Side-chain replacements in a nanobody against DOPA 4,5-dioxygenase

The target is a bacterial DOPA 4,5-dioxygenase. The site spans several loops, the neighbouring strands and a helical stretch near the end of the chain.

Target sequence: MMKEDTINIVGFHAHIYFDADNRDAAARVREGLTQFEVQLGRWHDKPIGPHPQAMYQVAFLPDQFGKVVPWLMLNREGLDILIHPETGDDVADHTKHSLWLGEKLELNVEFLRPRTANASLRSIRAQGEGVTPE

Starting nanobody sequence: QVQLQESGGGLVQPGGSLRLSCAASGFNILLLLMSWVRQAPGEGREWVSFIRWAVDKTYYADSVKGRFTIARDNVKNTLYLLMDSLKSDDTAVYYCAKADTWYDLDYPDYWGQGTQVTVSS

Modelled complex:
Amino acid sequence: MMKEDTINIVGFHAHIYFDADNRDAAARVREGLTQFEVQLGRWHDKPIGPHPQAMYQVAFLPDQFGKVVPWLMLNREGLDILIHPETGDDVADHTKHSLWLGEKLELNVEFLRPRTANASLRSIRAQGEGVTPE
Amino acid sequence: QVQLQESGGGLVQPGGSLRLSCAASGFNILLLLMSWVRQAPGEGREWVSFIRWAVDKTYYADSVKGRFTIARDNVKNTLYLLMDSLKSDDTAVYYCAKADTWYDLDYPDYWGQGTQVTVSS
């Protein structure tokens, strides 16, 4: 089995999981993450995609990994966090390439397989009402 | 401040070609998912194409597959849509948009102002 080169990692996602009881903690973690060069995704208060509960995504380039991840280790307030690379293989990135802080959650990995993902993409339509510059 | 500005639209004859550009500021297009959507007169918005920043994975609506190409320029922080073999059905305002994930394309975070593409003889 050949070793994979880390240069193939183009970035990372962290997923900050929460529920109704600890959404305030997720908000404090989100505020603290603004100190870093990250892209904060939308709040998802319901399960979406492979994720089994509420979460938001944090995207960052590799040069932020050594800043963001240690900060989360110290400041996650008990929240469970998935950290994974972006290598182009979604299944591997959410399974054998993943890093968990706290409890490892059971992801719906079948959602990520190409056959299932392609079917979902064919059913998606952009919203005609969302709009607006500025 | 996040801003998206589309350009490159215009009037073109059927079978013609256009290249749309979307200049992004306030974020790096490599970190997120970028897309093109369009809205024809009297219709809702229809996604056209999107690209995942991780590995240049590109996706196309069936109506444009084989005719349109989405591309990016990481240095200029610019997204492109190359449109070939244009048909009258392609007439629409074209928007670029950014989203977090491909499974949340219904609710992009930001949209540009749009650029008009008109295909008529």

All structures and binding outcomes here come from computation, and none from laboratory measurement. Residues are numbered sequentially along each chain, without an antibody numbering scheme. Each trial makes two replacements in the binder and is compared with the reference, the best design so far. The reference changes only when a variant beats it.

Trial 1 makes F27L in CDR1 and W53K in CDR2. F27 grazes target Q39, and W53 rests on target G11. Would you call the result a stronger or weaker binder?

Prediction: Neither; it is comparable, and the reference stays. K53 gains a hydrogen bond to target H13 and a salt bridge with target E86, but binder L32 and Y107 lose their packing. Gains and losses may cancel.

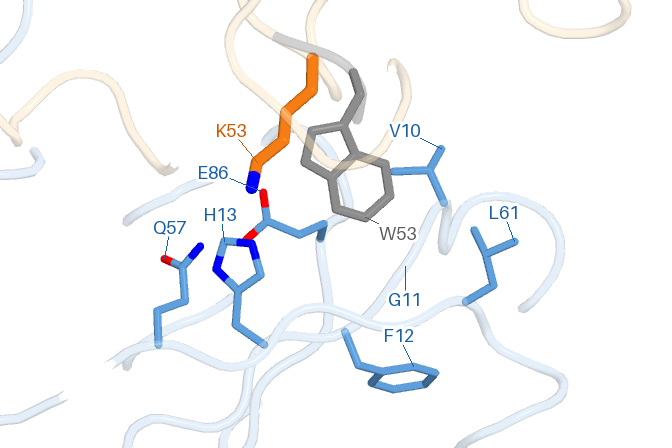
W53K beside target G11, H13 and E86, with the old side chain gray, the new one orange and target residues blue. Here and below, any dashes link polar atoms that lie close in one sampled model; some don't hold up in repeat predictions, and the text doesn't count them.

Trial 2 makes W102F and Y103F in CDR3. W102 lies against target F111, A117 and L121. Y103 covers the target loop from I48 to H51, hydrogen bonding to H51, and also meets F111. Is this variant the better binder?

Prediction: No, it is worse. F102 no longer reaches target F111, F103 loses target H51, and binder D104 loses its salt bridge. The smaller side chains may fit this surface less fully, though their effects cannot be separated.

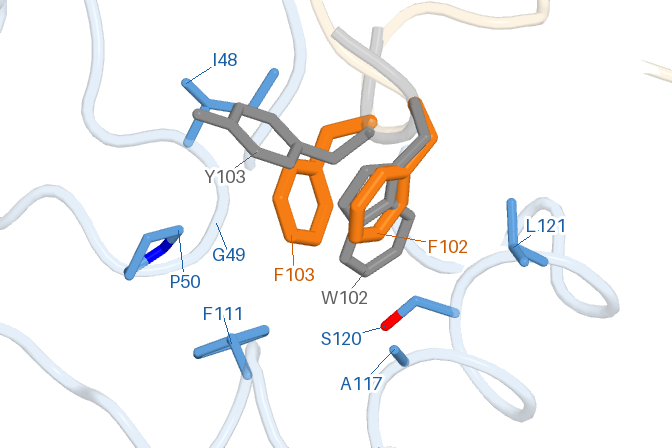
W102F and Y103F among target I48, P50, F111, A117 and L121.

Trial 3 pairs Y103T, at that same target loop, with Y107R in CDR3, where the tyrosine leans on target R42. Is the binder likely to become stickier?

Prediction: No, likely less sticky. No reliable binding pose emerges, so the new contacts are unknown. Threonine offers less surface than tyrosine, and an arginine near target R42 could be repelled.

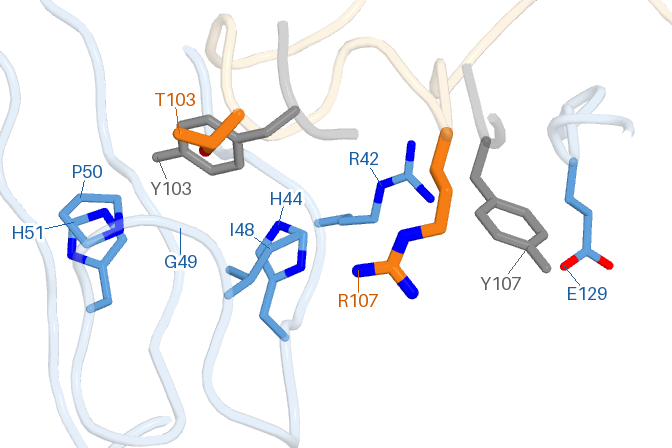
Y103T and Y107R with target R42, I48 and H51.

Trial 4 makes L31R and D100Y. L31, in CDR1, nestles among target Q39, A59, F60 and L61. D100, in CDR3, touches target G41, hydrogen bonds to the backbone of target R42, and bonds through its own backbone to target Q57. Can this variant out-bind the reference?

Prediction: No, it falls short. Its placement is too uncertain for contacts to be read. A charge in a largely nonpolar patch and a bulky ring in place of aspartate are both plausible costs.

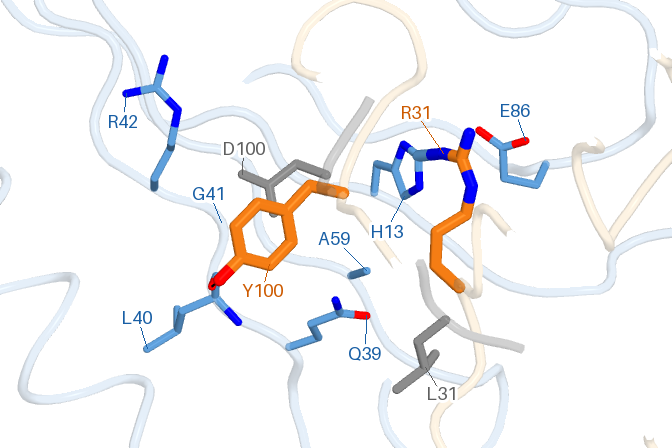
L31R and D100Y near target Q39, G41, R42 and A59.

Trial 5 makes L31K and D100Y, replacing the same leucine by target A59 and aspartate by target G41. Does this raise binding?

Prediction: It doesn't; it lowers it greatly. Again the pose is unresolved. Only position 31 differs from trial 4, so lysine appears even less suitable there than arginine, at least alongside Y100.

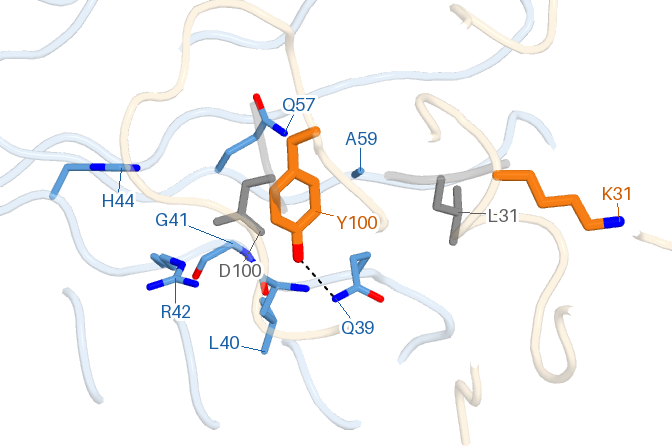
L31K and D100Y near target Q39, R42, Q57 and A59.

Trial 6 makes F50W and Y103I. F50, in CDR2, contacts target L121, while Y103 holds the target loop around P50. Does the pair weaken or strengthen the grip?

Prediction: Neither, the grip is essentially unchanged. The binder shifts, W50 only brushes target A117, and I103 keeps target I48 and G49. New packing by binder W47 and P108 may compensate. The hydrogen bond to target H51 thus seems dispensable in this setting.

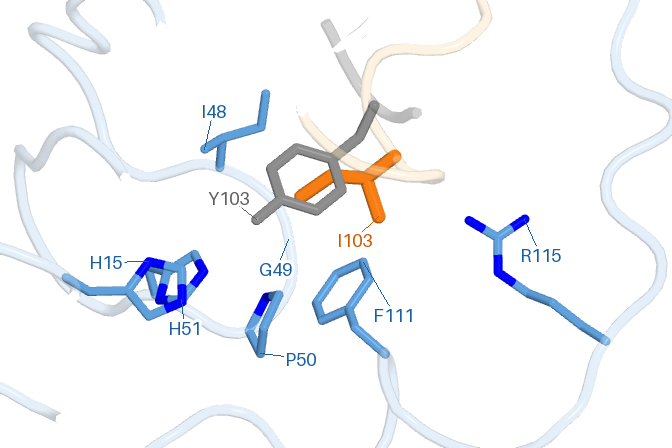
Y103I beside target I48, G49, P50 and H51.

Trial 7 makes K57Q and Y107N. K57, in CDR2, touches target G88 and hydrogen bonds to its backbone, and Y107 leans on target R42. Would you expect a stronger or weaker binder?

Prediction: Stronger, and both replacements enter the reference. Binder Q57 keeps the hydrogen bond, while N107 hardly reaches target R42. Some packing is lost elsewhere too, so the contacts do not explain the gain.

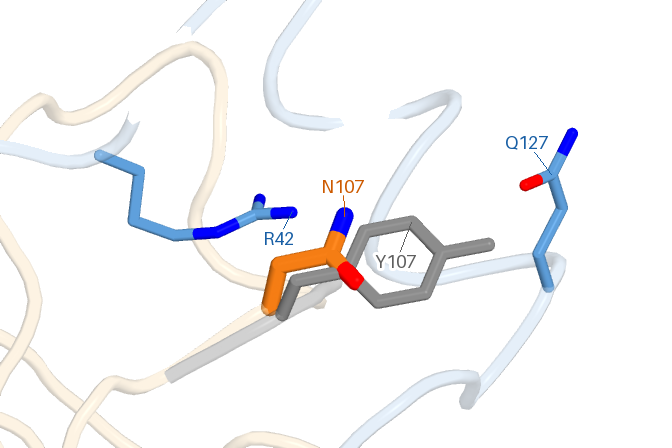
Y107N with target R42 and Q127.

Trial 8 makes D100S and Y103H, replacing the residues that hydrogen bond to the target's R42 backbone and to its H51, respectively. Is this the better binder?

Prediction: No, it is far worse, and no dependable pose is found. Serine may be too short to stand in for aspartate, and histidine too polar for the surface around target I48. Either or both could be responsible.

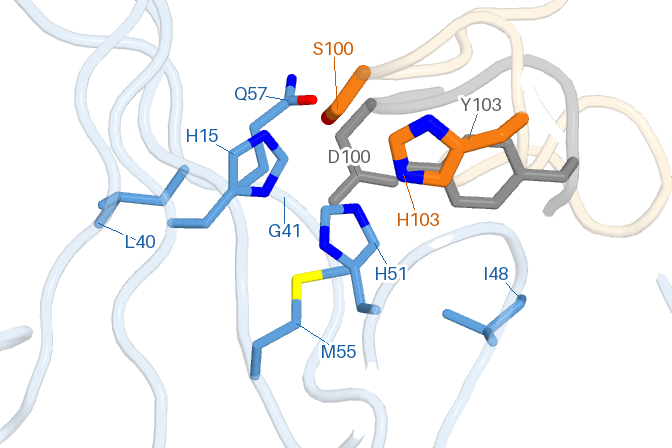
D100S and Y103H among target G41, I48, H51 and Q57.

Trial 9 makes Q57K and W102Y. Binder Q57 bonds to the backbone of target G88, and W102 covers target F111, A117 and L121. Is the pair likely to make the binder stickier?

Prediction: No, likely less sticky. The pose moves, and K57 makes only glancing contact with target G88. Y102 hydrogen bonds to target D90 but gives up the nonpolar packing, which may be a poor exchange. The returning lysine could also contribute.

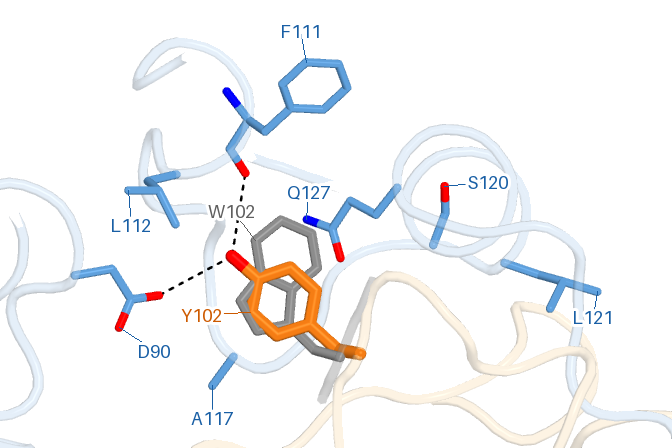
W102Y with target D90, F111, A117 and L121.

Trial 10 makes Q57Y and Y59I in CDR2. The glutamine bonds to target G88, and Y59 sits against target L121. Can the variant out-bind the reference?

Prediction: No, it falls short. Both new side chains settle on target L121, but the G88 bond disappears, as do salt bridges from binder D62 to target R122 and binder D104 to target R42. The added packing apparently fails to repay these losses.

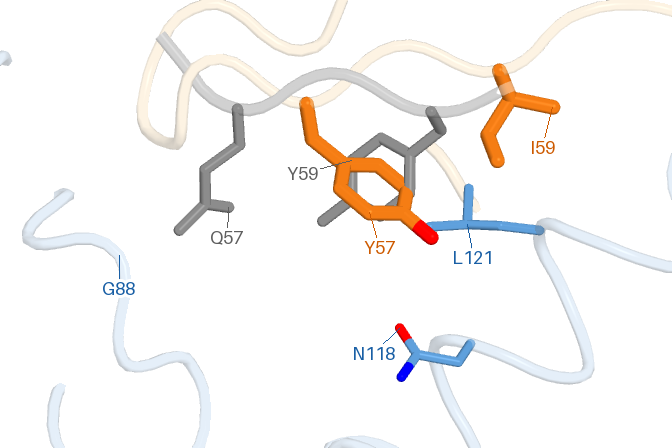
Q57Y and Y59I near target G88, N118 and L121.

Trial 11 makes L31M and V55I. L31 occupies the patch around target A59, and V55, in CDR2, lies along target E86, T87 and G88. Does binding rise?

Prediction: It doesn't; binding is flat. M31 keeps target Q39, A59 and L61 but loses F60, and I55 keeps only target G88. Binder L105 and D106 gain contacts. Both replacements preserve nonpolar character, which may be why they are tolerated.

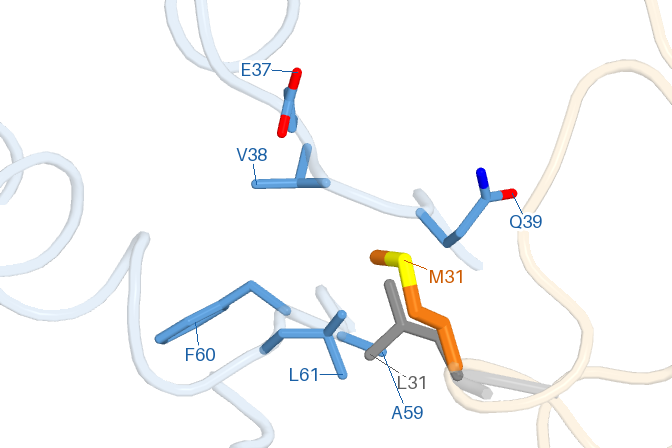
L31M among target Q39, A59, F60 and L61.

Trial 12 makes F50L, where the ring meets target L121, and D100Y, where the aspartate meets target G41, R42 and Q57. Is the grip weakened or strengthened?

Prediction: Weakened. L50 scarcely reaches target L121. Y100 spreads over target Q39 to G41 and keeps the bond to target Q57, but bonds to the backbone of target L40 instead of R42. Every variant lacking D100 has fared worse, suggesting that aspartate suits this loop, although none changes it alone.

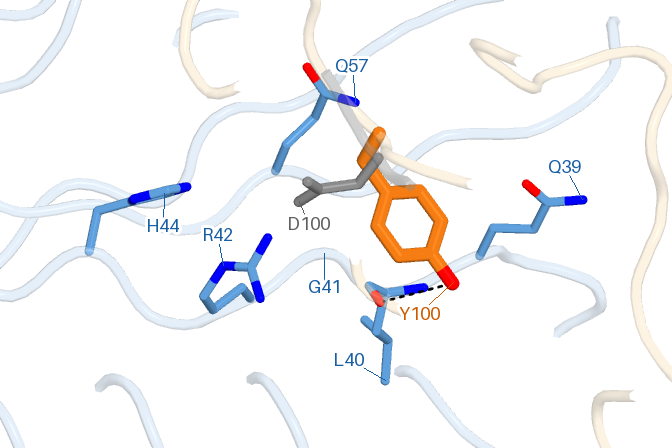
D100Y beside target Q39, L40, G41, R42 and Q57.

Trial 13 makes L32S in CDR1 and D104E in CDR3. L32 touches target Q39, while D104 forms a salt bridge with target R42 and contacts H44 and I48. Would you call this binder stronger or weaker?

Prediction: Stronger, and it becomes the reference. S32 hydrogen bonds to target Q39, as does the backbone of binder N28. E104 keeps the aspartate's contacts and adds a hydrogen bond to target H44. Serine's hydroxyl and glutamate's longer reach may both help.

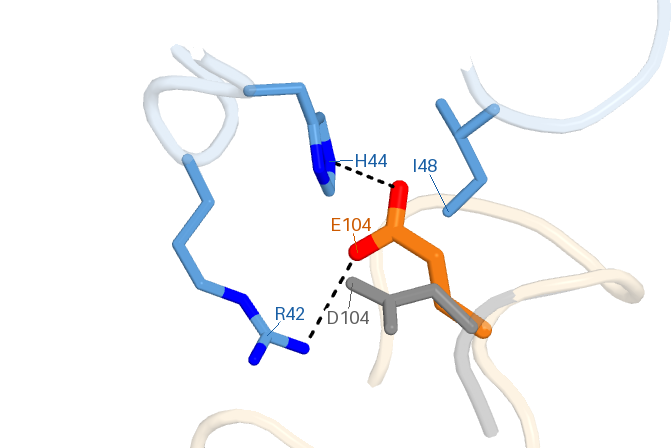
D104E with target R42, H44 and I48.

Trial 14 makes R52N and Y59L in CDR2. R52 forms salt bridges with target E86 and D90, and Y59 rests on target L121. Is this variant the better binder?

Prediction: No, it is worse. N52 finds no lasting partner, and the binder shifts, losing its bond to target G88. L59 still meets target L121 and adds E134, so the missing charge pairing is the likelier cause.

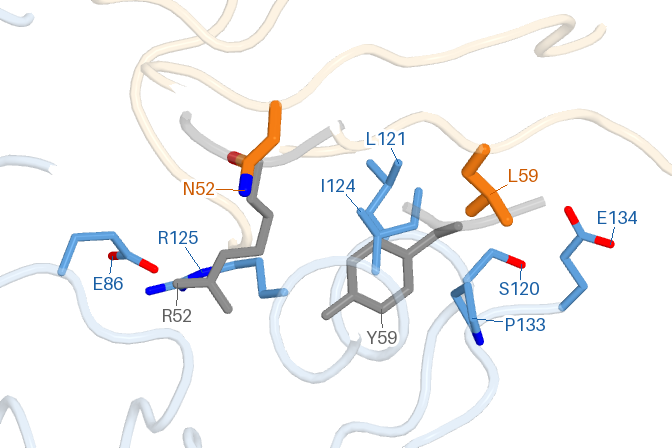
R52N and Y59L near target E86, L121 and E134.

Trial 15 makes N28S and Q57H. N28, in CDR1, bonds through its backbone to target Q39, and binder Q57 bonds to target G88. Is a stickier binder likely?

Prediction: No, binding is likely unchanged. S28 makes the same backbone bond, which should depend little on the side chain. H57 rests against target G88 without the hydrogen bond.

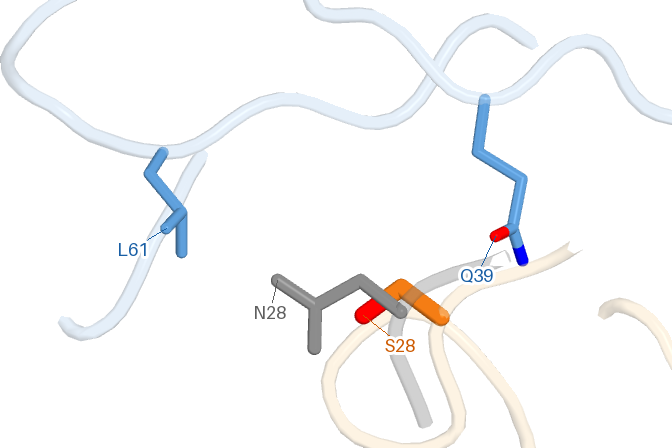
N28S beside target Q39 and L61.

Trial 16 makes W53N and Y110I. W53 now lies against target G11, H13, A59 and E86, while Y110, in CDR3, skims target V131. Can this variant out-bind the reference?

Prediction: Yes, it can, and both replacements are carried forward. N53 only brushes target H13 and E86, I110 has no persistent contact, and binder V55 gains target T87. The contacts offer no clear reason for the improvement.

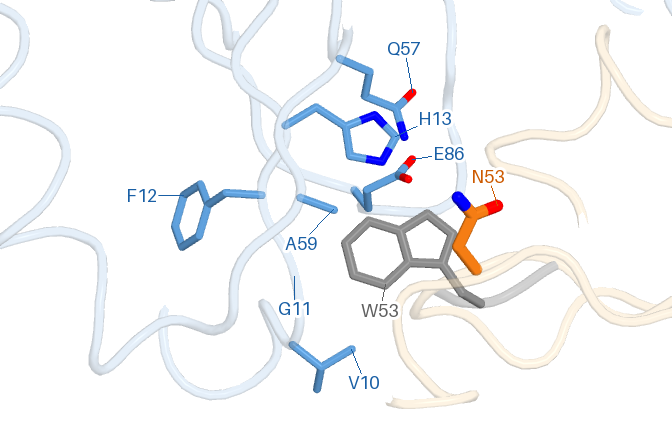
W53N among target G11, H13, A59 and E86.

Trial 17 makes Q57I and L105R. Binder Q57 touches and hydrogen bonds to target G88, and L105, in CDR3, lies against target I124. Does the pair raise binding?

Prediction: It doesn't; binding is flat. Both new residues make only faint contact, and the pose shifts. Binder W102 loses a bond to target D90, and binder Y103 leaves target F111. New packing of binder W47 against target L121 may offset this.

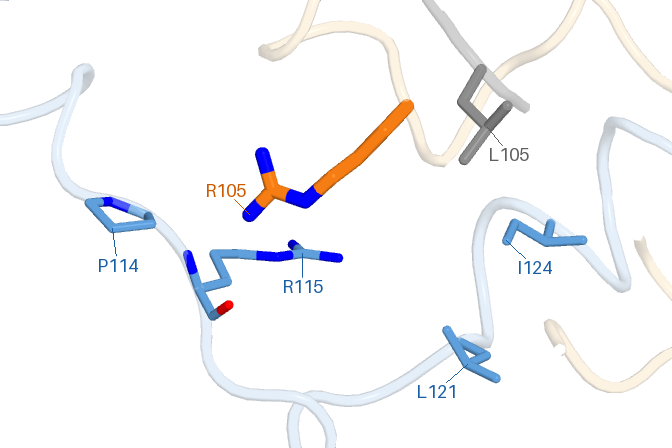
L105R near target R115, L121 and I124.

Trial 18 makes F50I and D106Y. F50 contacts target L121, and D106, in CDR3, lightly touches target I124, R125 and Q127. Does the grip weaken or strengthen?

Prediction: Neither, it is essentially unchanged. I50 moves to target I124. Y106 hydrogen bonds to the backbone of target S123 and I124 and lies against I124, Q127 and G128. Binder R52 loses its salt bridge with target E86, perhaps cancelling these gains.

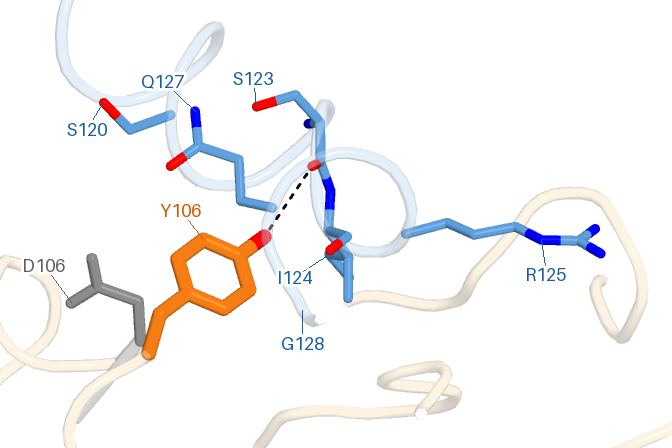
D106Y beside target S123, I124, Q127 and G128.

The best design overall comes from trial 16 and carries L32S, W53N, K57Q, D104E, Y107N and Y110I. It is predicted to bind far better than the start, with a confidently modelled interface.

Final sequence: QVQLQESGGGLVQPGGSLRLSCAASGFNILLSLMSWVRQAPGEGREWVSFIRNAVDQTYYADSVKGRFTIARDNVKNTLYLLMDSLKSDDTAVYYCAKADTWYELDNPDIWGQGTQVTVSS

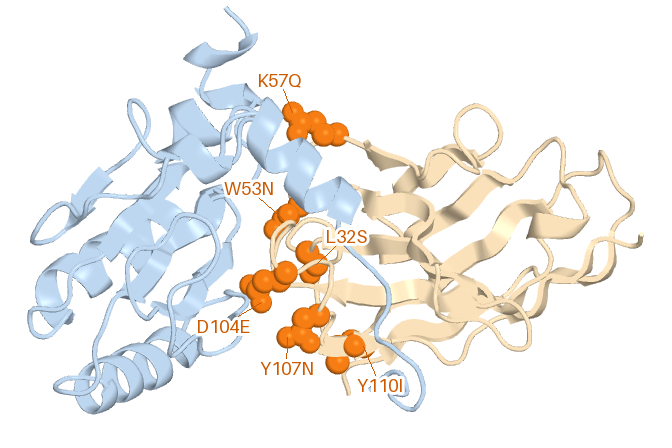
The whole final complex, with the target pale blue, the binder pale orange and side chains that differ from the start as orange spheres.

So what does this target want from a binder? Because replacements come in pairs, preferences at single positions remain inferences. In CDR3, the predictions favor aspartate at 100 against the target's G41 and R42, tryptophan at 102 over its F111, A117 and L121, and glutamate at 104 reaching its R42 and H44. Tyrosine at 103 suits the target loop from I48 to H51, though isoleucine ties when paired with F50W.

In CDR1, they favor a nonpolar residue at 31 and serine at 32 beside target Q39. In CDR2, they favor arginine at 52 facing target E86 and D90, and a neutral residue such as glutamine at 57 near target G88. Binder position 53 needs no large ring, and positions 28, 55, 105 and 106 tolerate some change.

The predictions disfavor variants that put a positive charge at binder position 31, remove D100 or R52, shrink W102, or place threonine or histidine at 103. Extra contacts alone do not ensure better predicted binding, since a gain at one position often arrives with a loss at another.